Client: My target is an archaeal HTH hxlR-type domain-containing protein: MLNEKCYVEDLLTYLGKKWTLPILRYLFGHNKLRFNELMKHIGEITPRSLSQRLKELIGLGIINKQQFNEIPPRVEYSLTESGRDLTNFFKGLEEWGKKWGEKTFLKTQFYRDEMLLSIKRE

The starting design is an 88-residue minibinder: SPAALRRRVARAVRRMLEDGGFGDISEAILADFELDEVPGGRRILAAALRDVLDLEAVERSAASSPDEEFRRSLRRLARMRRLDDDEQ

Computed backbone of the complex, before any changes:
């Protein structure tokens, strides 16, 4: 089997940008989302950062922006066919989480909580 | 300058509206531009909102949109915009 070019590293570059995976995660879990719903789900993202990431993902053909005729526009974001194919890997992450998540993250969460409590300076 | 900041804020407001992100637009813009730390920052935001939002268009959409959740968001936006007008 011949692979002329492997685009995985190109893809990893985009997936590695801050906020990209959270945006895709919530669109994978929902059919359509509005801008403020994405803001609410992700939590710590600014509107400027979300706007920039959405623009990039639209340009890559990974997400779709549907704009309706209301003024100001009603806008909905969703995965394209390409985006749905791409985000299938979340199913594997979910299966991993079912099998290993409690063992991995219950201990990690406890350690992180202990560390946060000992250095918490707000 | 205040005029330059107002133009930057208006551009950000317009971008958010085009992206459909107006549910908490004032709070988001205040935080993003740190306007509470700028002399007259809230007045700049109010001016930018007046520059970009057509209240009559917002109210028409709030009355006619087929989407109930969107109508609620528009009514909130119109209420916010009317309060800014009353502060003048």

How does it sit?

Consultant: All structures and binding effects here are computed, not measured. The binder's first helix lies against the target's Phe35, Pro47 and Pro72, with binder Asp19 reaching target Ser51, Lys65 and Tyr77. Its fourth and fifth helices meet the target stretch from Glu70 to Arg74, and the loop between them reaches target Arg34.

Client: In that binder loop, Asp67 forms a salt bridge with target Arg34 and rests against target Arg74. Does the binder attach better after Asp67Glu?

Consultant: No, it is predicted to attach far less well, and no reliable pose emerges. The charge is unchanged, so the extra length may be the trouble.

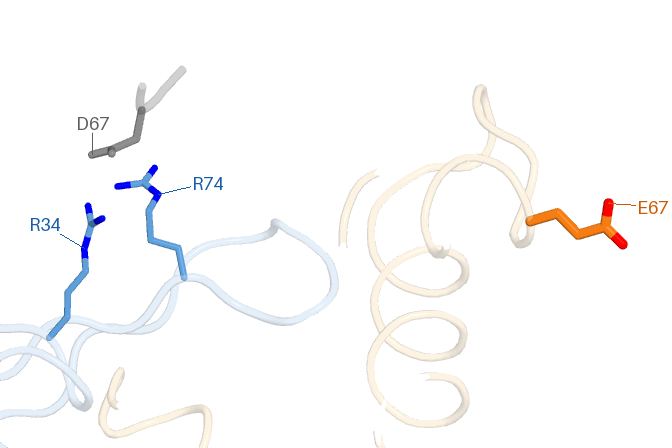
Asp67Glu laid onto the earlier pose near target Arg34 and Arg74, with the old side chain gray, the new one orange and target residues blue. Throughout, dashed lines are the polar contacts of just the one model drawn; only those that persist from model to model count as bonds in the text.

Client: The binder's neighboring Pro66 only grazes target Glu70 and Arg74. True or false: Pro66Leu changes binding very little.

Consultant: False; predicted binding deteriorates sharply, with no dependable placement. Proline restricts the backbone, so it may shape this loop despite touching so little.

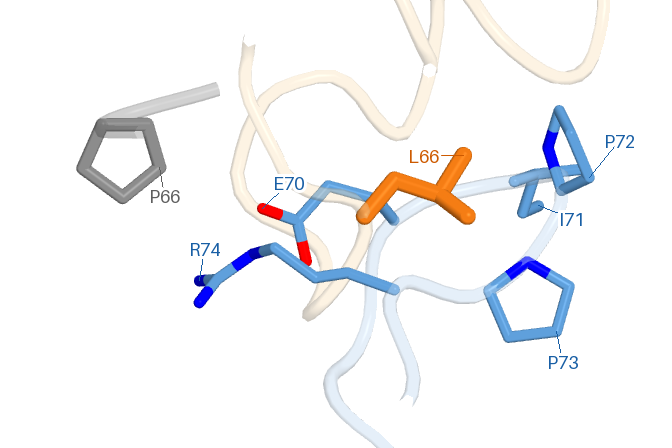
Pro66Leu overlaid on the earlier pose, beside target Glu70 through Arg74.

Client: Leu17, in the binder's first helix, lies against target Pro72. Does the Leu17Trp variant hold on as well?

Consultant: No, it is expected to hold on less well. Tryptophan touches target Pro72 and Pro73, but binder Ser65 loses target Glu70, and binder Asp67 loses its salt bridge. The larger ring may nudge that binder loop away.

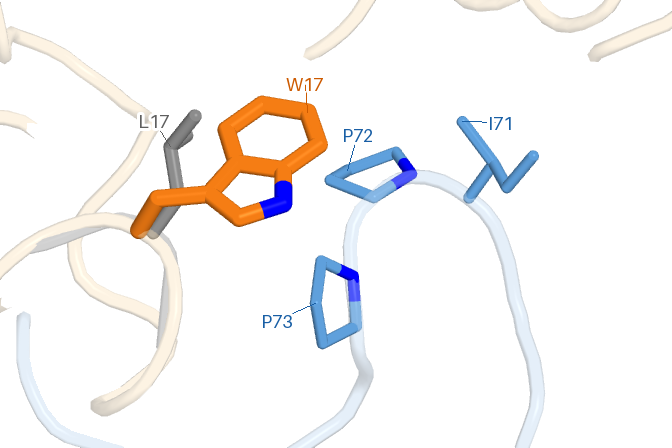
Leu17Trp with target Ile71, Pro72 and Pro73.

Client: Ala57, in the binder's fourth helix, touches target Ile71. Does Ala57Val improve attachment?

Consultant: No, modelled attachment is much weaker, and the pose is uncertain. A branched side chain may not fit where a methyl group does.

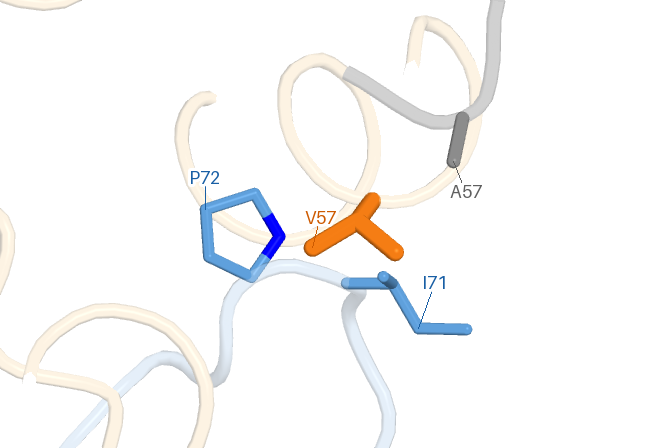
Ala57Val placed on the earlier pose, with target Ile71 and Pro72.

Client: Along that helix, Ser61 touches target Glu70 and hydrogen-bonds to the backbone of target Ile71. True or false: Ser61Met makes little difference.

Consultant: False; computed binding falls steeply, leaving no trustworthy pose. Methionine removes the hydroxyl and adds bulk, and either could be responsible.

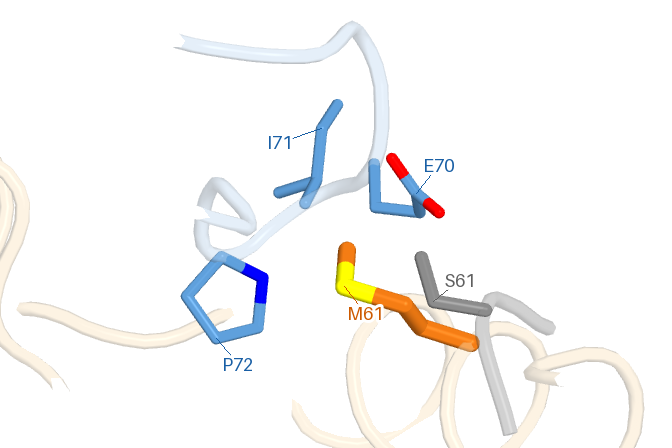
Ser61Met overlaid on the earlier pose, with target Glu70, Ile71 and Pro72.

Client: Met16, in the binder's first helix, rests on target Pro47. Does the Met16Ile variant still hold on as well?

Consultant: Yes, and the prediction is even better, so it becomes the current lead. Isoleucine contacts both Phe35 and Pro47 of the target. Binder Ala12 gains contact with target Arg48, and binder Asp32 with target Thr46 and Arg48. A compact, branched hydrophobic group probably seats the helix better on this nonpolar patch.

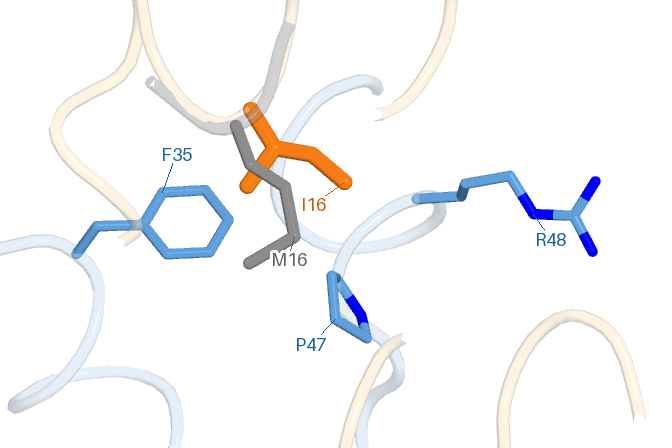
Met16Ile with target Phe35, Pro47 and Arg48.

Client: Asp32, in the binder's second helix, now touches target Thr46, Pro47 and Arg48, with hydrogen bonds and a salt bridge to that arginine. Does adding Asp32Met make it attach better?

Consultant: No, predicted attachment is far poorer, with no convincing pose. Methionine cannot pair with the arginine's positive charge, which likely removes an anchor.

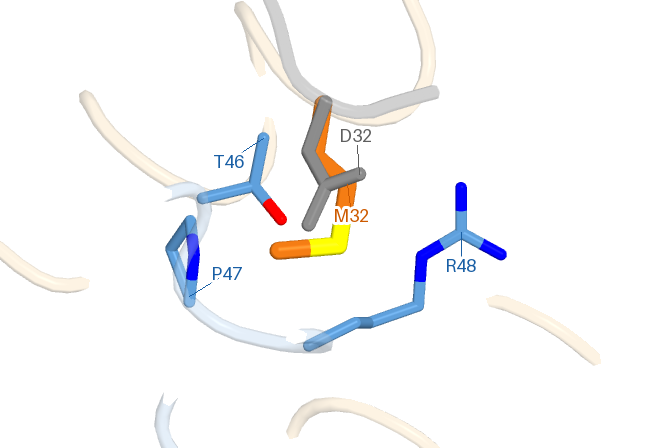
Asp32Met laid onto the earlier pose, with target Thr46, Pro47 and Arg48.

Client: Binder Asp67 still contacts target Arg34 and Arg74. True or false: compared with the current lead, Asp67Pro changes binding very little.

Consultant: False; modelled binding deteriorates greatly. Proline makes no lasting target contact, and binder Leu17, Ala57 and Ser61 lose packing along target Glu70 to Pro72. Since glutamate also fares badly, both aspartate's charge and its reach seem to matter.

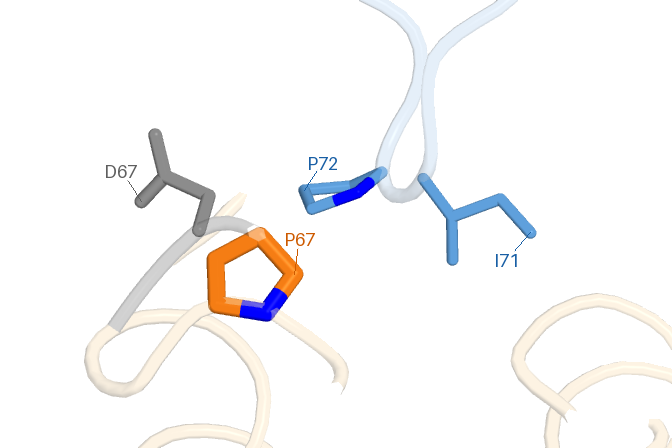
Asp67Pro with target Ile71 and Pro72, the old binder laid onto the new pose.

Client: Binder Asp19 touches target Phe35, hydrogen-bonds to target Ser51 and Tyr77, and forms a salt bridge with target Lys65. Does Asp19Asn hold on as well?

Consultant: No, it is predicted to hold on less well. Asparagine keeps those partners, but the salt bridge becomes a hydrogen bond, and binder Asp32 loses its backbone hydrogen bond to target Arg48. With the shape so similar, the missing charge is the likely cause.

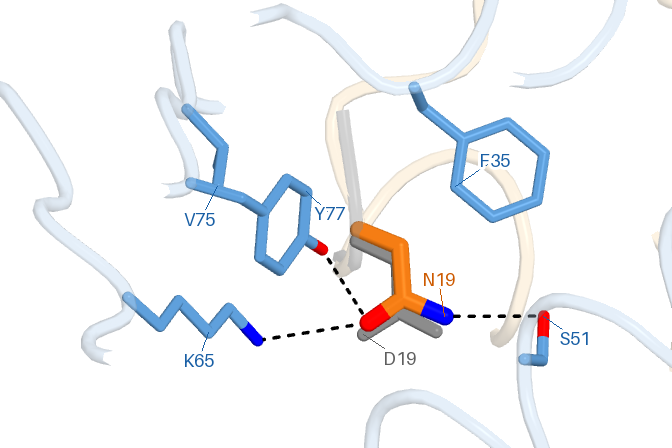
Asp19Asn with target Phe35, Ser51, Lys65, Val75 and Tyr77.

Client: Phe70, in the binder's fifth helix, lies against the target's Glu70, Pro73 and Arg74. Is attachment better after Phe70Leu?

Consultant: No, computed attachment is far worse. Leucine finds no stable partner, binder Leu17 loses target Pro72, and binder Asp32 loses some of its contacts. Hydrophobic character alone appears insufficient here.

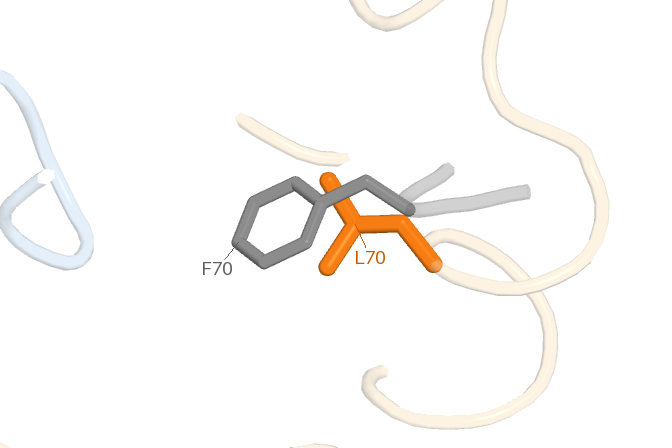
Phe70Leu, the old binder laid onto the new pose, with no target residue close enough to draw.

Client: Arg8, in the binder's first helix, sits near the similarly charged target Arg48. True or false: Arg8Val changes binding very little.

Consultant: True, as predicted here, so the current lead stays. Valine has no consistent target contact. Any repulsion it relieves is probably minor.

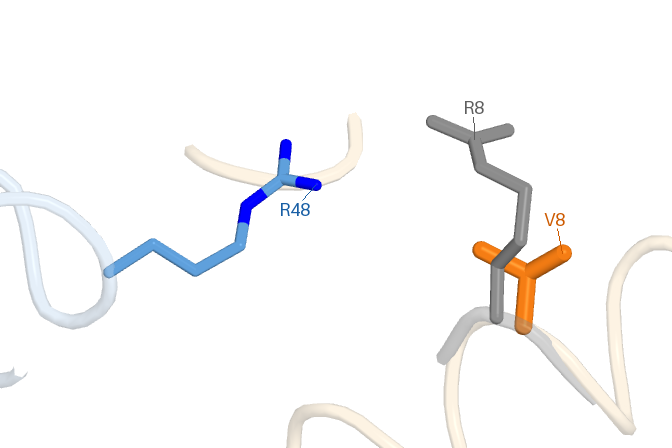
Arg8Val with target Arg48.

Client: Gly20, just after the binder's first helix, brushes target Phe35, Pro73 and Val75. Does the Gly20Ala variant keep its hold?

Consultant: No, its expected hold is much weaker, and it cannot be placed reliably. The turn may need glycine's backbone freedom, or lack room for a methyl group.

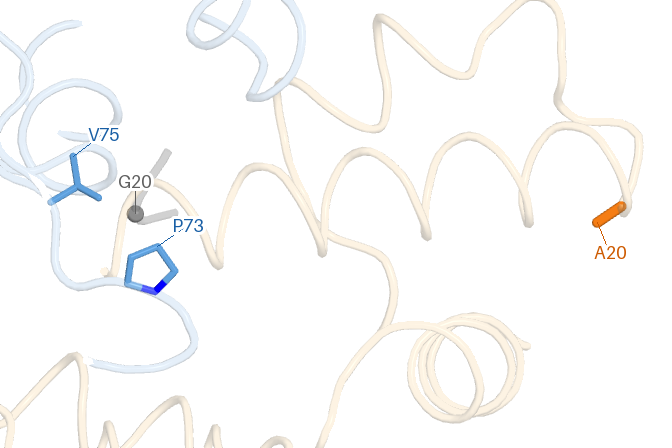
Gly20Ala overlaid on the earlier pose, with target Pro73 and Val75.

Client: Glu69, in the binder's fifth helix, has only a glancing contact with target Arg34. Does Glu69Phe attach better?

Consultant: No, predicted attachment drops a long way, without a clear pose. So faint a contact doesn't explain that, though an acid may suit this positively charged neighborhood.

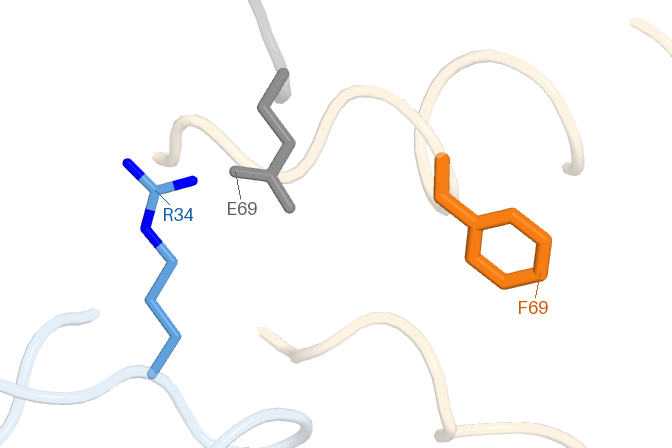
Glu69Phe placed on the earlier pose, near target Arg34.

Client: Back to binder Phe70, against target Glu70, Pro73 and Arg74. True or false: Phe70Gln leaves binding much as it is.

Consultant: True; modelled binding is about the same, and the swap is not kept. Glutamine touches target Glu70 and Arg74 and hydrogen-bonds to the backbone of target Pro72. That polar bond, impossible for leucine's side chain, may compensate for the lost ring.

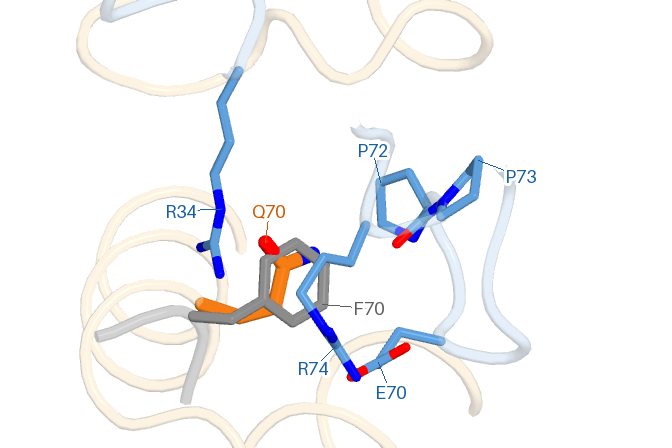
Phe70Gln with target Arg34, Glu70, Pro72, Pro73 and Arg74.

Client: Glu18, in the binder's first helix, hydrogen-bonds through its backbone to target Lys65. Does Glu18Asp hold on as well?

Consultant: Yes, about as well in the prediction, so the current lead is unchanged. The bond persists, presumably because it doesn't depend on side-chain length. New packing by binder Ile25 and Ser61 brings no clear benefit.

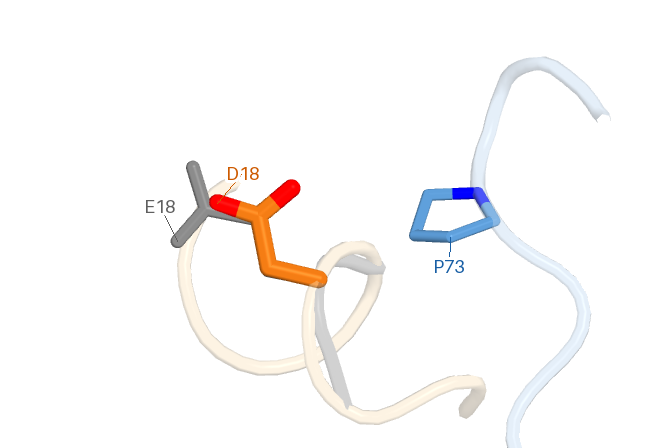
Glu18Asp with target Pro73.

Client: Phe33, in the binder's second helix, leans on target Arg48. Does the binder attach better after Phe33Gln?

Consultant: No, it is computed to attach far less well, and its placement is doubtful. The flat ring may support the arginine, the binder's own fold, or both.

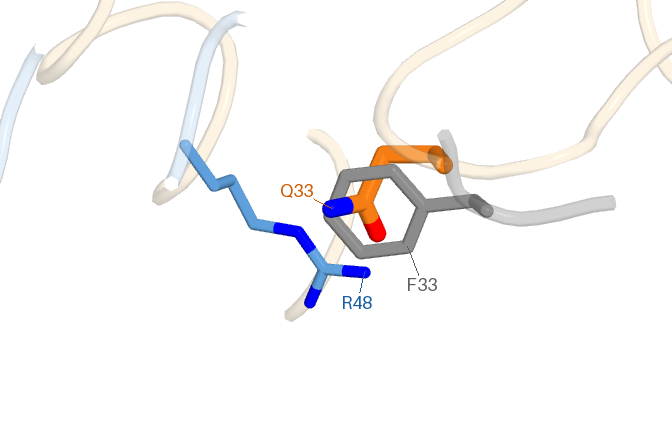
Phe33Gln laid onto the earlier pose, beside target Arg48.

Client: Binder Phe70 still meets target Glu70, Pro73 and Arg74. True or false: Phe70Asp changes binding very little.

Consultant: False; predicted binding improves, and this swap joins Met16Ile in the current lead. Aspartate trades the ring's packing for a salt bridge with target Arg34. Binder Glu69 now pairs with target Lys40, and binder Gly23 takes over from Phe22 in a backbone hydrogen bond to target Asn36, although binder Asp32 loses hydrogen bonds to target Arg48. Charge pairing, which neither leucine nor glutamine offers, plausibly outweighs the losses.

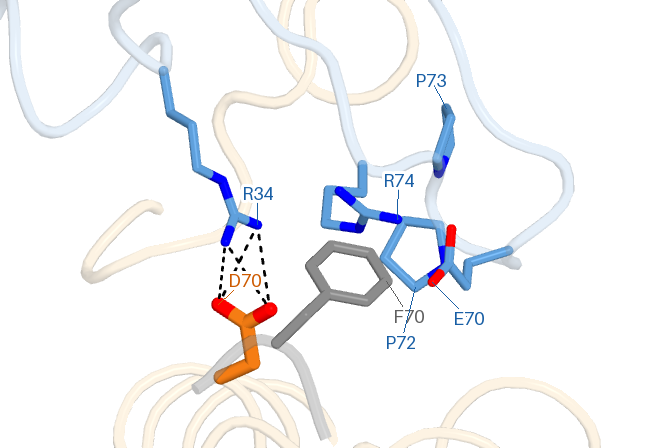
Phe70Asp with target Arg34, Glu70, Pro72, Pro73 and Arg74.

Client: Phe22, in the loop after the binder's first helix, rests on target Pro72. Does the Phe22Asp variant hold on as well as the current lead?

Consultant: No, its modelled hold is weaker. Aspartate hydrogen-bonds to target Asn36, and binder Asp32 regains its hydrogen bonds, but binder Gly23 loses its bond and binder Asp67 and Glu69 lose their salt bridges. The ring's contact with proline may help keep those charged pairs aligned.

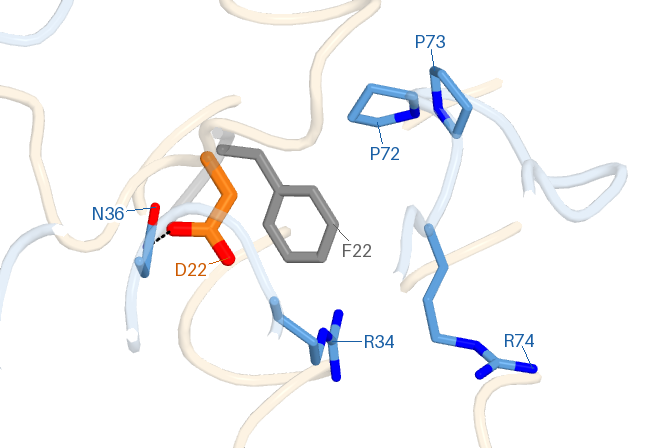
Phe22Asp with target Arg34, Asn36, Pro72, Pro73 and Arg74.

Client: Binder Ile16 sits against target Phe35 and Pro47. Does Ile16Lys improve attachment?

Consultant: No, expected attachment is far weaker. Lysine only skims target Pro47, binder Ala12 loses target Arg48, and binder Asp19 loses its salt bridge. A charged tip probably suits this nonpolar patch much less than methionine or isoleucine does.

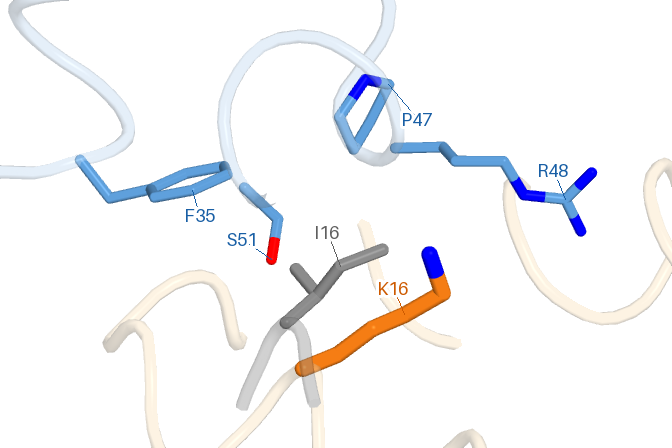
Ile16Lys with target Phe35, Pro47, Arg48 and Ser51.

Client: Which design comes out best overall?

Consultant: The one carrying Met16Ile and Phe70Asp. It is predicted to bind far better than the start, with a confidently modelled interface. Its sequence is: SPAALRRRVARAVRRILEDGGFGDISEAILADFELDEVPGGRRILAAALRDVLDLEAVERSAASSPDEEDRRSLRRLARMRRLDDDEQ

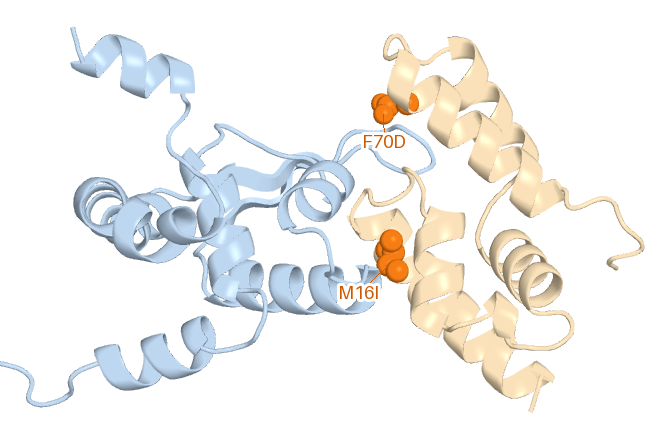
The whole final complex, with the target pale blue, the binder pale orange and the side chains changed by Met16Ile and Phe70Asp as orange spheres.

Client: What does this target want from a binder?

Consultant: The predictions favor nonpolar packing flanked by well-placed acids. For the packing, they prefer isoleucine at binder position 16, against target Phe35 and Pro47, with binder Leu17 and Phe22 on target Pro72 and binder Phe33 on target Arg48. The acids meet the target's positive charges: binder Asp19 pairs with target Lys65, binder Asp32 with target Arg48, binder Asp67 and Asp70 with target Arg34, and binder Glu69 with target Lys40.

They also favor keeping binder Ala57 and Ser61 small beside target Ile71, and retaining binder Gly20 and Pro66, which probably shape their loops. Binder positions 8 and 18 tolerate the swaps tried. On the binder, the predictions argue against removing the paired acids, lengthening Asp67, using tryptophan at 17 or leucine at 70, and putting charged or polar side chains at the packing positions 16, 22 and 33.